# Mutations in a minibinder against holo-[acyl-carrier-protein] synthase

The target is bacterial holo-[acyl-carrier-protein] synthase, the enzyme that attaches a phosphopantetheine arm to acyl carrier protein. The site is mainly a β-sheet surface, where hydrophobic residues such as I5, I9, V114, M116 and I118 lie among polar ones such as H103, S105 and T107.

Target sequence: MILGIGTDILEIKRIKKVFNSEKKLSRIFTEKEIFKSKGKIESLAGYFSSKESFSKALGTGIGEISFKDIEIKNTSLGKPYIKSEKLDKKIKEVFETKNNKVHLSITHSKEYVVTMVIIEGEYK

Starting binder sequence: SEDIIELILDEAKETFSTIDGVTFKDAEVFRSDDDPDTFEVIVRYITDDGEVKVMRATFTLPR

Computed backbone of the complex, before any changes:
């Protein structure tokens, strides 16, 4: 069943102002995310929006779970996903569930990035 | 604009396509009557037991 839904929309060019220093980047993104972006602002905007959507789906905001804890990974075919032991434990704690799955989608236009996160699970 | 509505529709369809045991049926996206910067999303989907369910979400443009 769906436990939580998070959505986010960002104007890509506004993210340039946020990403104008290495210090700001390293507070939000992992080294793997920065490397994978290859300097493309659209990729970083997608990762940041995905972190916002996950935080909203979880319902706890950013705090114990940091932006860097919410790492956007890619399959061999390039599909983005969110999965870690820390995040799985937090989902189970918040919702008191088992067999949780996180569904992520990232869609771009020239001006915007849109993301959605759905947290799925089973009640104990 | 219509580009944003299509972007949100594509996003909702793509996200639901990843959920096992759920079949995407349709989605509607429209501007909120109360806030022109907010888009309301209604997704209809079918669960394994054949039940039609509705999910509601919002997307708000940054100011």
């Amino acid at each position: 069943m769906i436990l939580g839904i998070g959505t986010d929309i960002l104007e890509i060019k506004r993210i340039k102002k946020v990403f104008n220093s290495e210090k700001k980047l390293s507070r939000i993104f992992t080294e793997k995310e920065i490397f994978k972006s290859k300097g493309k602002i659209e990729s970083l905007a997608g990762y940041f929006s995905s972190k916002e959507s996950f935080s909203k789906a979880l319902g706890t905001g950013i705090g114990e779970i940091s932006f860097k804890d919410i790492e956007i990974k890619n399959t061999s075919l390039g599909k983005p996903y969110i999965k870690s032991e820390k995040l799985d434990k937090k989902i189970k704690e918040v919702f008191e569930t088992k067999n949780n799955k996180v569904h992520l989608s990232i869609t771009h236009s020239k001006e915007y990035v849109v993301t959605m996160v759905i947290i799925e699970g089973e009640y104990k | 604009s219509e580009d944003i509505i299509e972007l949100i529709l594509d996003e909702a369809k793509e996200t639901f396509s990843t959920i096992d045991g759920v079949t995407f049926k349709d989605a509607e996206v429209f501007r909120s009557d109360d806030d022109p910067d907010t888009f309301e999303v209604i997704v209809r989907y079918i669960t394994d037991d054949g039940e039609v369910k509705v999910m509601r979400a919002t997307f708000t443009l940054p100011r």

The 63-residue binder meets this surface chiefly through its first helix and third strand. All structures and outcomes here are computed predictions, with no experimental affinity measurements behind them. Each mutant is compared with the template, the best design up to that point.

## E14D

Binder E14, in the first helix, forms a salt bridge with target K79 and lies against S105. Shortening it to aspartate leaves the score essentially unchanged, and the template is kept. D14 loses the bridge and only grazes target S105 and T107, which suggests that this ion pair contributes little.

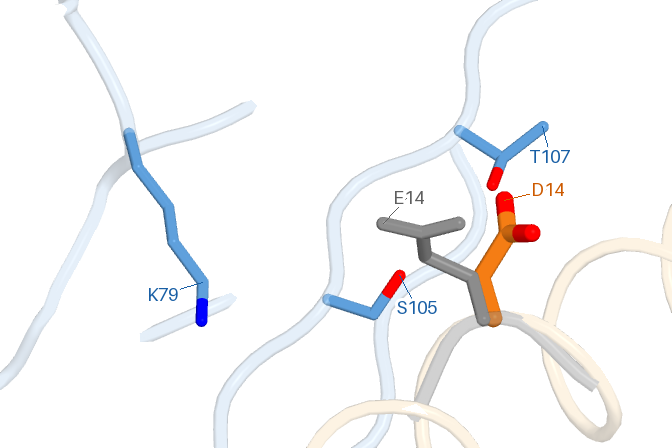
E14D near target K79, S105 and T107, with the old side chain in gray, the new one in orange and target residues in blue. Throughout, dashed lines are the polar contacts of just the one model drawn; the text counts only contacts that most of the models share.

## A12R

Binder A12, also in the first helix, makes marginal contact with target M116. The arginine mutant is far less likely to bind, by the model, and is discarded. Its pose is too uncertain for contacts to be assigned. A long, charged side chain may be hard to accommodate beside this hydrophobic part of the sheet.

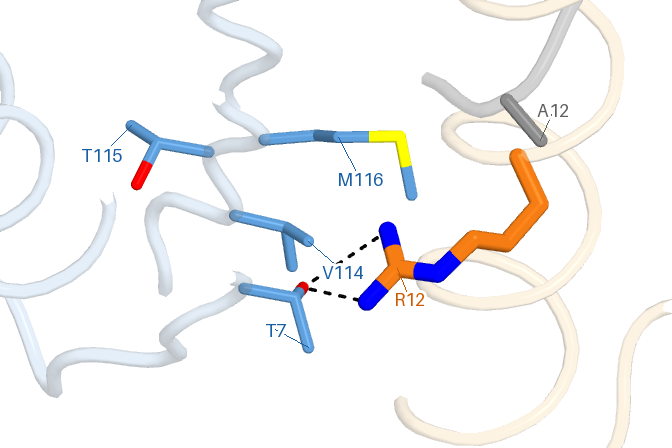
A12R with target T7, V114, T115 and M116.

## P62R

Binder P62, in the third strand, rests on target I9. With arginine here, predicted binding is stronger, and the mutant becomes the template. R62 forms a salt bridge with target D8, packs against L10 and E52, and makes backbone-to-backbone hydrogen bonds with target I9 and E11. Binder L61 also gains contact with target L10.

Proline has no backbone NH to donate, so replacing it probably extends strand pairing, while the new positive charge complements D8. Together these appear to outweigh the nearby like charge of target R14.

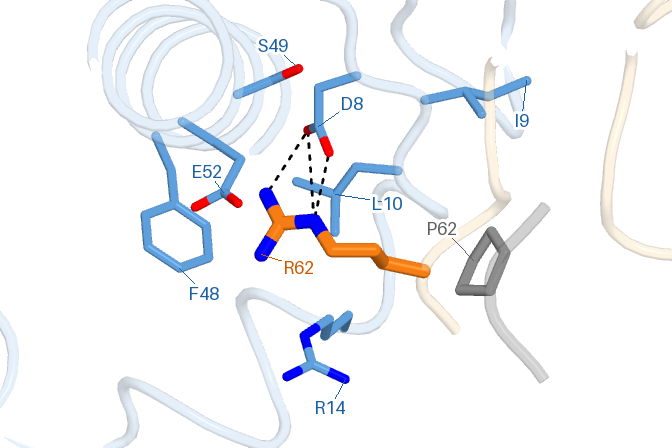
P62R among target D8, I9, L10, R14, F48, S49 and E52.

## I8Y

Binder I8, in the first helix, only brushes target V114. The tyrosine mutant is inferior by the score and is dropped. Y8 hydrogen-bonds to target T7 and packs against T7, V114 and M116, and binder L7, A12 and F16 gain contacts. However, binder E11 loses its contacts with target T115 and M116. The ring may shift the helix into a less favorable position.

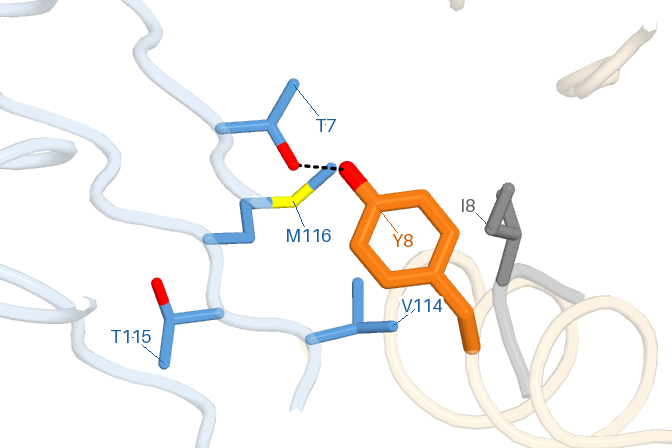
I8Y beside target T7, V114, T115 and M116.

## R62H

Binder R62 forms a salt bridge with target D8, pairs with the backbone of target I9 and E11, and touches L10 and E52. Histidine weakens predicted binding, so arginine stays. H62 retains only the backbone bond to I9. A backbone NH alone thus seems insufficient, and arginine's reach and charge probably matter too.

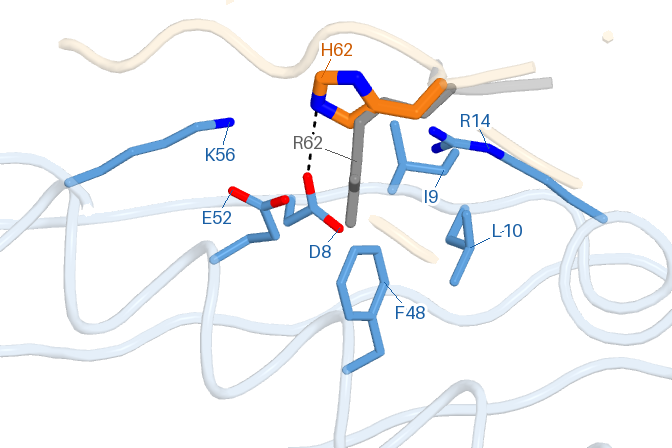
R62H with target D8, I9, L10, R14, F48, E52 and K56.

## F16Y

Binder F16, late in the first helix, lies against target I118. By the model, the tyrosine mutant is less likely to bind, and it is set aside. Y16 still touches I118, and binder L7 gains target T107 and Y112, so the contacts do not explain the decline. The added hydroxyl may be poorly suited to these hydrophobic surroundings.

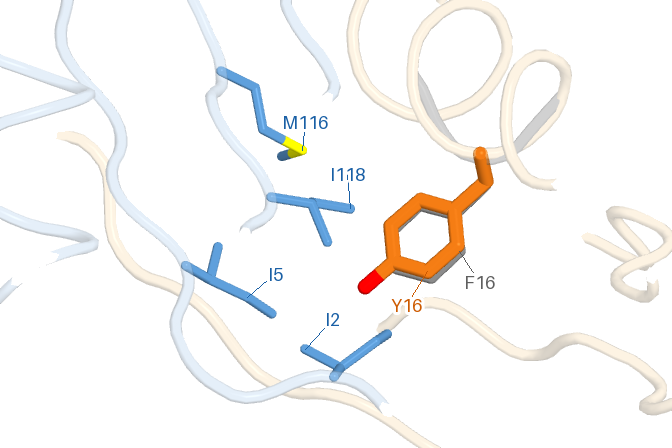
F16Y near target I2, I5, M116 and I118.

## L61V

Binder L61, in the third strand, packs against target I9, L10 and Y112. Valine leaves predicted binding about the same, and leucine is retained. V61 keeps I9 and Y112 but loses L10, while binder R63 gains a hydrogen bond to target Y112. A smaller aliphatic side chain appears adequate here.

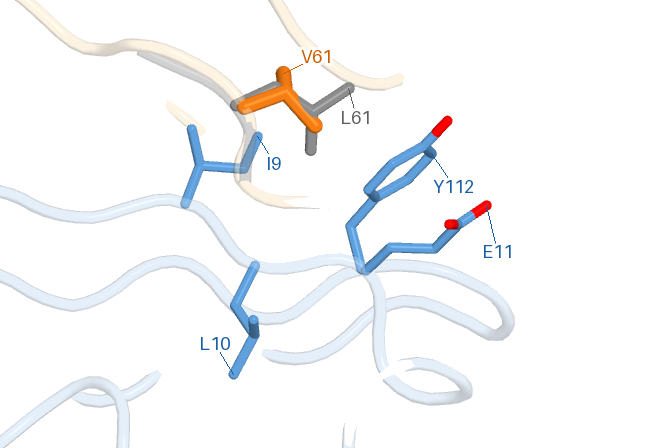
L61V with target I9, L10, E11 and Y112.

## R63M

Binder R63, the C-terminal residue, forms a salt bridge with target E11 and a hydrogen bond from its backbone to target R14. Predicted binding is weaker with methionine, and the mutation is not kept. M63 preserves the backbone bond but cannot form the bridge. That loss is the likely cost, even though binder R62 gains a salt bridge with target E52.

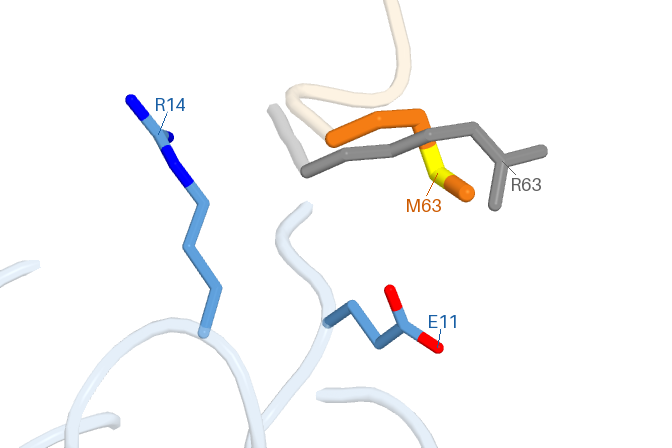
R63M beside target E11 and R14.

## L7Y

Binder L7, in the first helix, sits against target S109 and V114. The score rates the tyrosine mutant inferior, leaving the template in place. Y7 touches target T107 and S109 but not V114, and binder E11 loses its packing against target M116. The flat, polar-tipped ring probably fits this spot less closely than leucine.

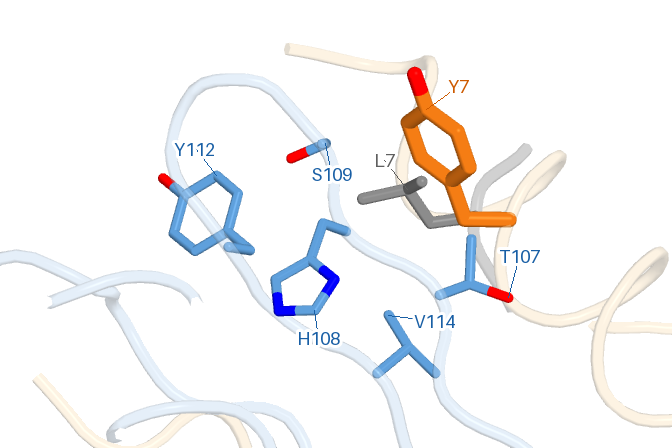
L7Y among target T107, H108, S109, Y112 and V114.

## I19L

Binder I19, in the loop after the first helix, contacts target H103 and I118. The leucine mutant is about as likely to bind, by the model, and is not adopted. L19 touches the same two residues, suggesting that either branching pattern can cover this patch.

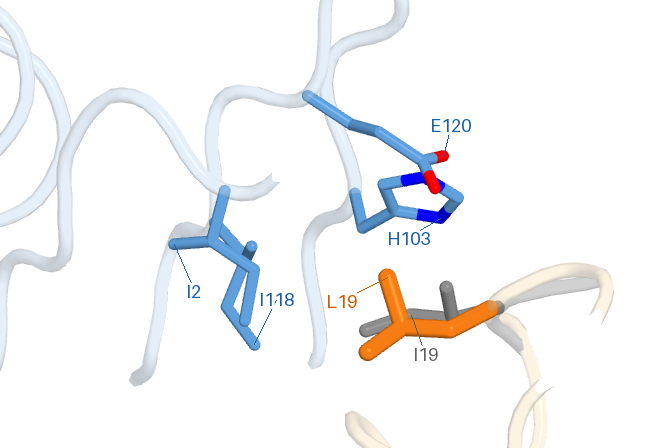
I19L with target I2, H103, I118 and E120.

## L7P

Proline is next placed at binder position 7, where leucine contacts target S109 and V114. Predicted binding weakens, and leucine remains. P7 only skims target T107, S109 and V114, although binder E11 gains a hydrogen bond to the backbone of target I106. Proline probably underfills the space and may also distort the helix.

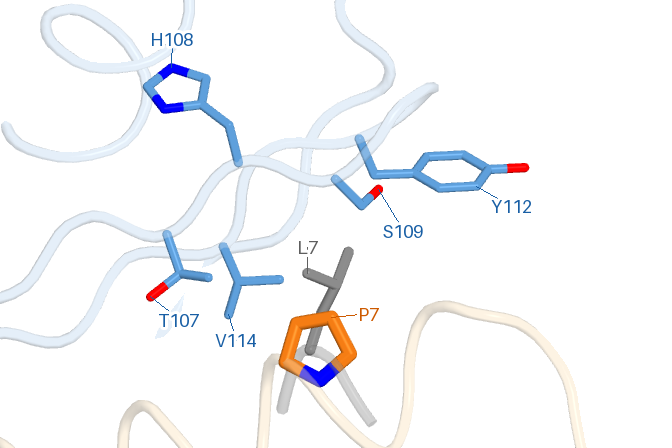
L7P near target T107, H108, S109, Y112 and V114.

## L7W

Here tryptophan replaces the same binder leucine over target S109 and V114. This mutant is far inferior by the score and is rejected. W7 keeps both contacts and adds target Y112. Further along, binder A12, F16 and I19 gain contacts, while binder E11 loses a hydrogen bond to the backbone of target M116.

These scattered changes suggest that the bulky ring repositions the helix. With tyrosine and proline also faring worse, position 7 seems to need leucine's size and shape.

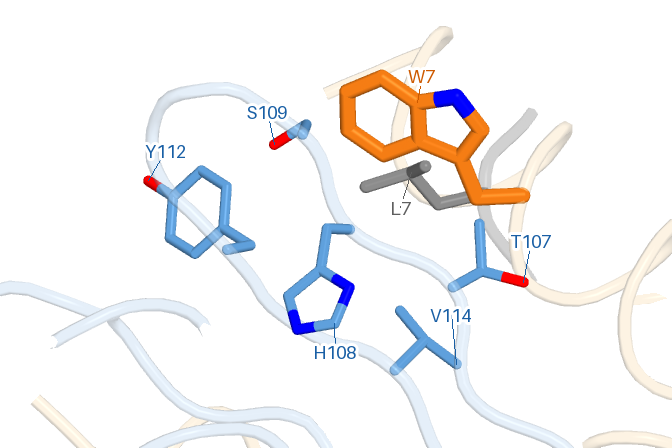
L7W against target T107, H108, S109, Y112 and V114.

## T15Y

Binder T15, in the first helix, packs against target M116 and I118. Tyrosine makes predicted binding much weaker and is not carried forward. Y15 adds target H103 and S105, and binder L7 gains contacts. However, binder F16 loses target I118, both T18 and I19 lose target H103, and binder D3 approaches the like-charged target E111. The ring probably crowds its neighbors off the sheet.

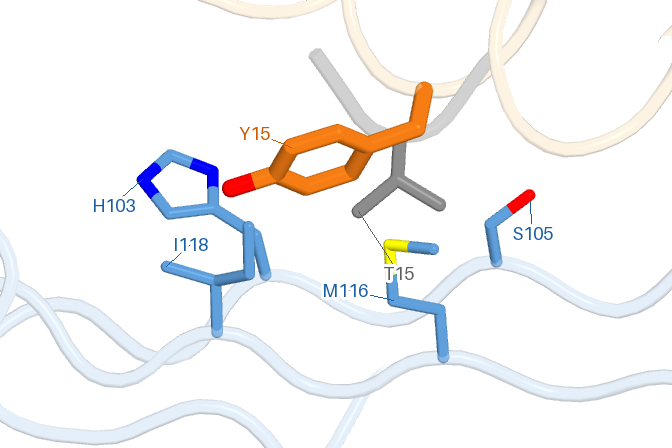
T15Y with target H103, S105, M116 and I118.

## R63P

Binder R63, which has a salt bridge with target E11 and a backbone bond to target R14, is changed to proline. The model finds this mutant less likely to bind, so the template stands. P63 makes neither interaction and only grazes R14. Binder R62 also loses target L10 and its backbone pairing with target E11. As with methionine, the missing charge probably matters, and proline appears to disturb the adjoining strand too.

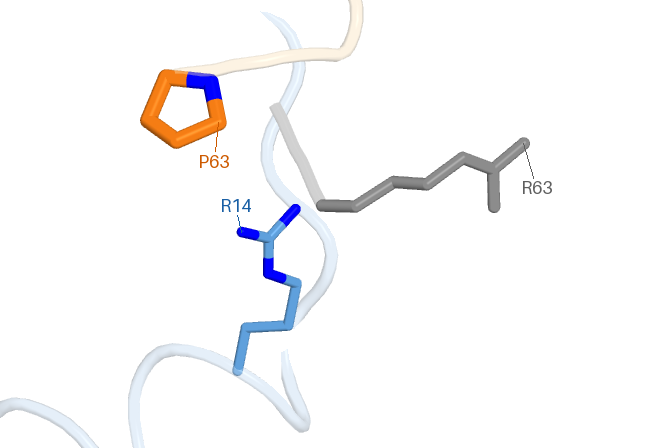
R63P near target R14, with the old binder laid onto the new pose.

## E11V

Binder E11, midway along the first helix, packs against target S105, T107, V114, T115 and M116. It hydrogen-bonds to S105 and T107 and to the backbone of T107 and M116. The valine mutant is far superior by the score and becomes the template.

V11 gives up those hydrogen bonds but touches the same five residues. Binder L7 gains packing and a backbone hydrogen bond with target T107, while binder D3 moves near target E111. The likely explanation is that glutamate's hydrogen bonds do not repay the cost of burying its charge. Valine covers the patch without that cost and may let the helix sit closer.

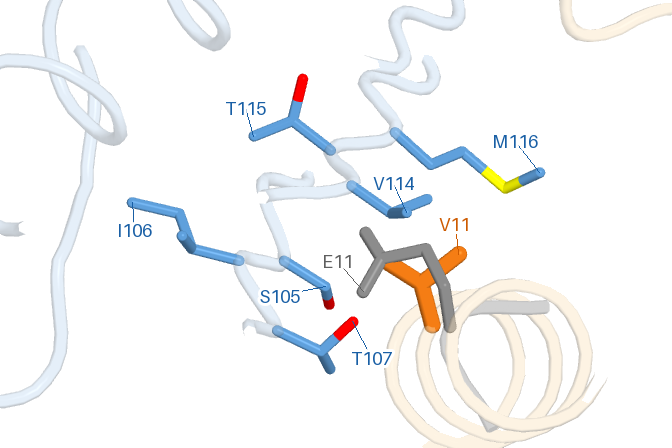
E11V among target S105, I106, T107, V114, T115 and M116.

## F39Y

Binder F39, in the second strand, touches target I9. Tyrosine makes no clear difference to predicted binding, and phenylalanine is kept. Y39 makes the same contact, so the ring probably supplies the packing while the hydroxyl adds little.

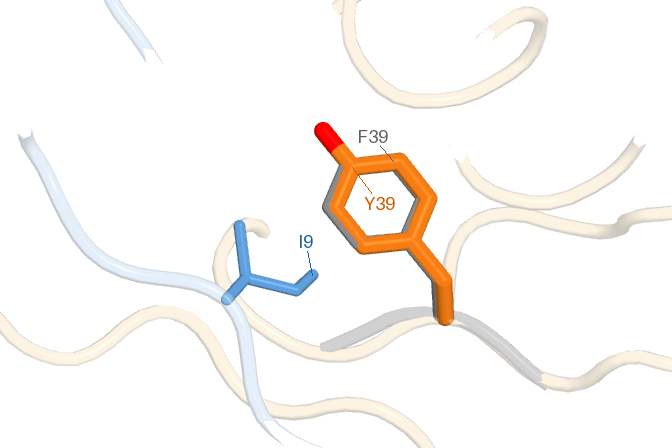
F39Y beside target I9.

## D3E

Binder D3, early in the first helix, lies near the like-charged target E111. The glutamate mutant is level with the template by the score and is not taken up. E3 hydrogen-bonds to target S109 and packs against S109 and Y112, but remains close to E111. These peripheral contacts may be worth little, or may be offset by repulsion.

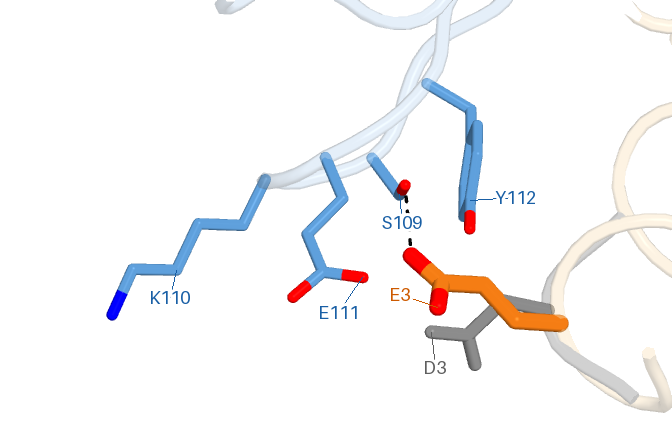
D3E with target S109, K110, E111 and Y112.

## M55N

Binder M55, in the third strand, rests against target I5. With asparagine, predicted binding is essentially unchanged, and methionine stays. N55 still touches I5, while binder F16 gains target M116 and binder I19 gains target I2. This position does not appear to require a large hydrophobic side chain.

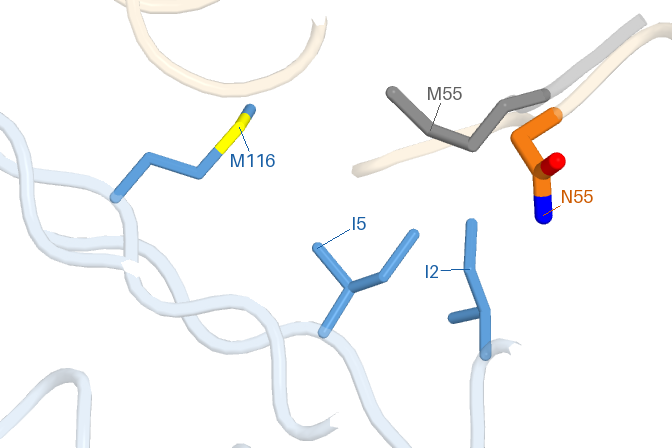
M55N near target I2, I5 and M116.

## Final design and preferences of the target

The best design carries P62R and E11V. It is far superior to the starting binder by the score, and its interface is predicted with confidence.

Final binder sequence: SEDIIELILDVAKETFSTIDGVTFKDAEVFRSDDDPDTFEVIVRYITDDGEVKVMRATFTLRR

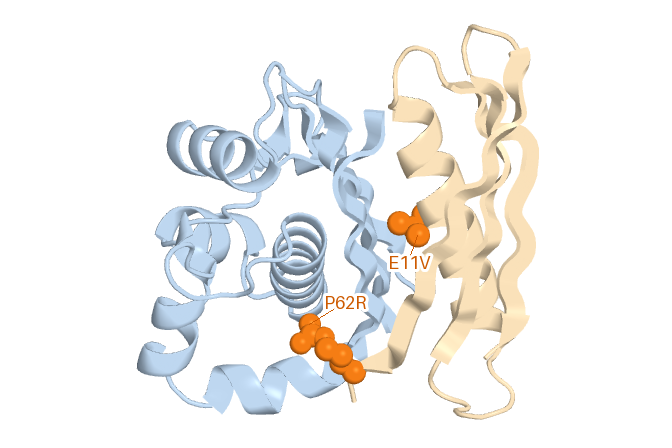
The final complex, with the target in pale blue, the binder in pale orange and the side chains that differ from the start as orange spheres.

The predictions favor a helix with compact, mostly nonpolar side chains facing the target sheet. Binder positions 7, 11 and 15 carry this face, with leucine by target T107 and V114, valine over S105, V114 and M116, and threonine by M116 and I118. Beside target I118, phenylalanine is preferred to tyrosine at binder position 16.

They also favor a strand that pairs with the target backbone and ends in positive charges. Binder F59 and L61 cover target I9, although F59 is untested. Arginine is preferred at binder positions 62 and 63, near target D8 and E11, though only the R62 salt bridge appears in the final model. Binder positions 3, 14, 19, 39, 55 and 61 each tolerate the one substitution tried.

The predictions argue against glutamate at binder position 11, arginine at 12, aromatic rings at 7, 8 or 15, and proline at 7, 62 or 63. On this surface, a close fit without buried charge appears to count for more than additional contacts.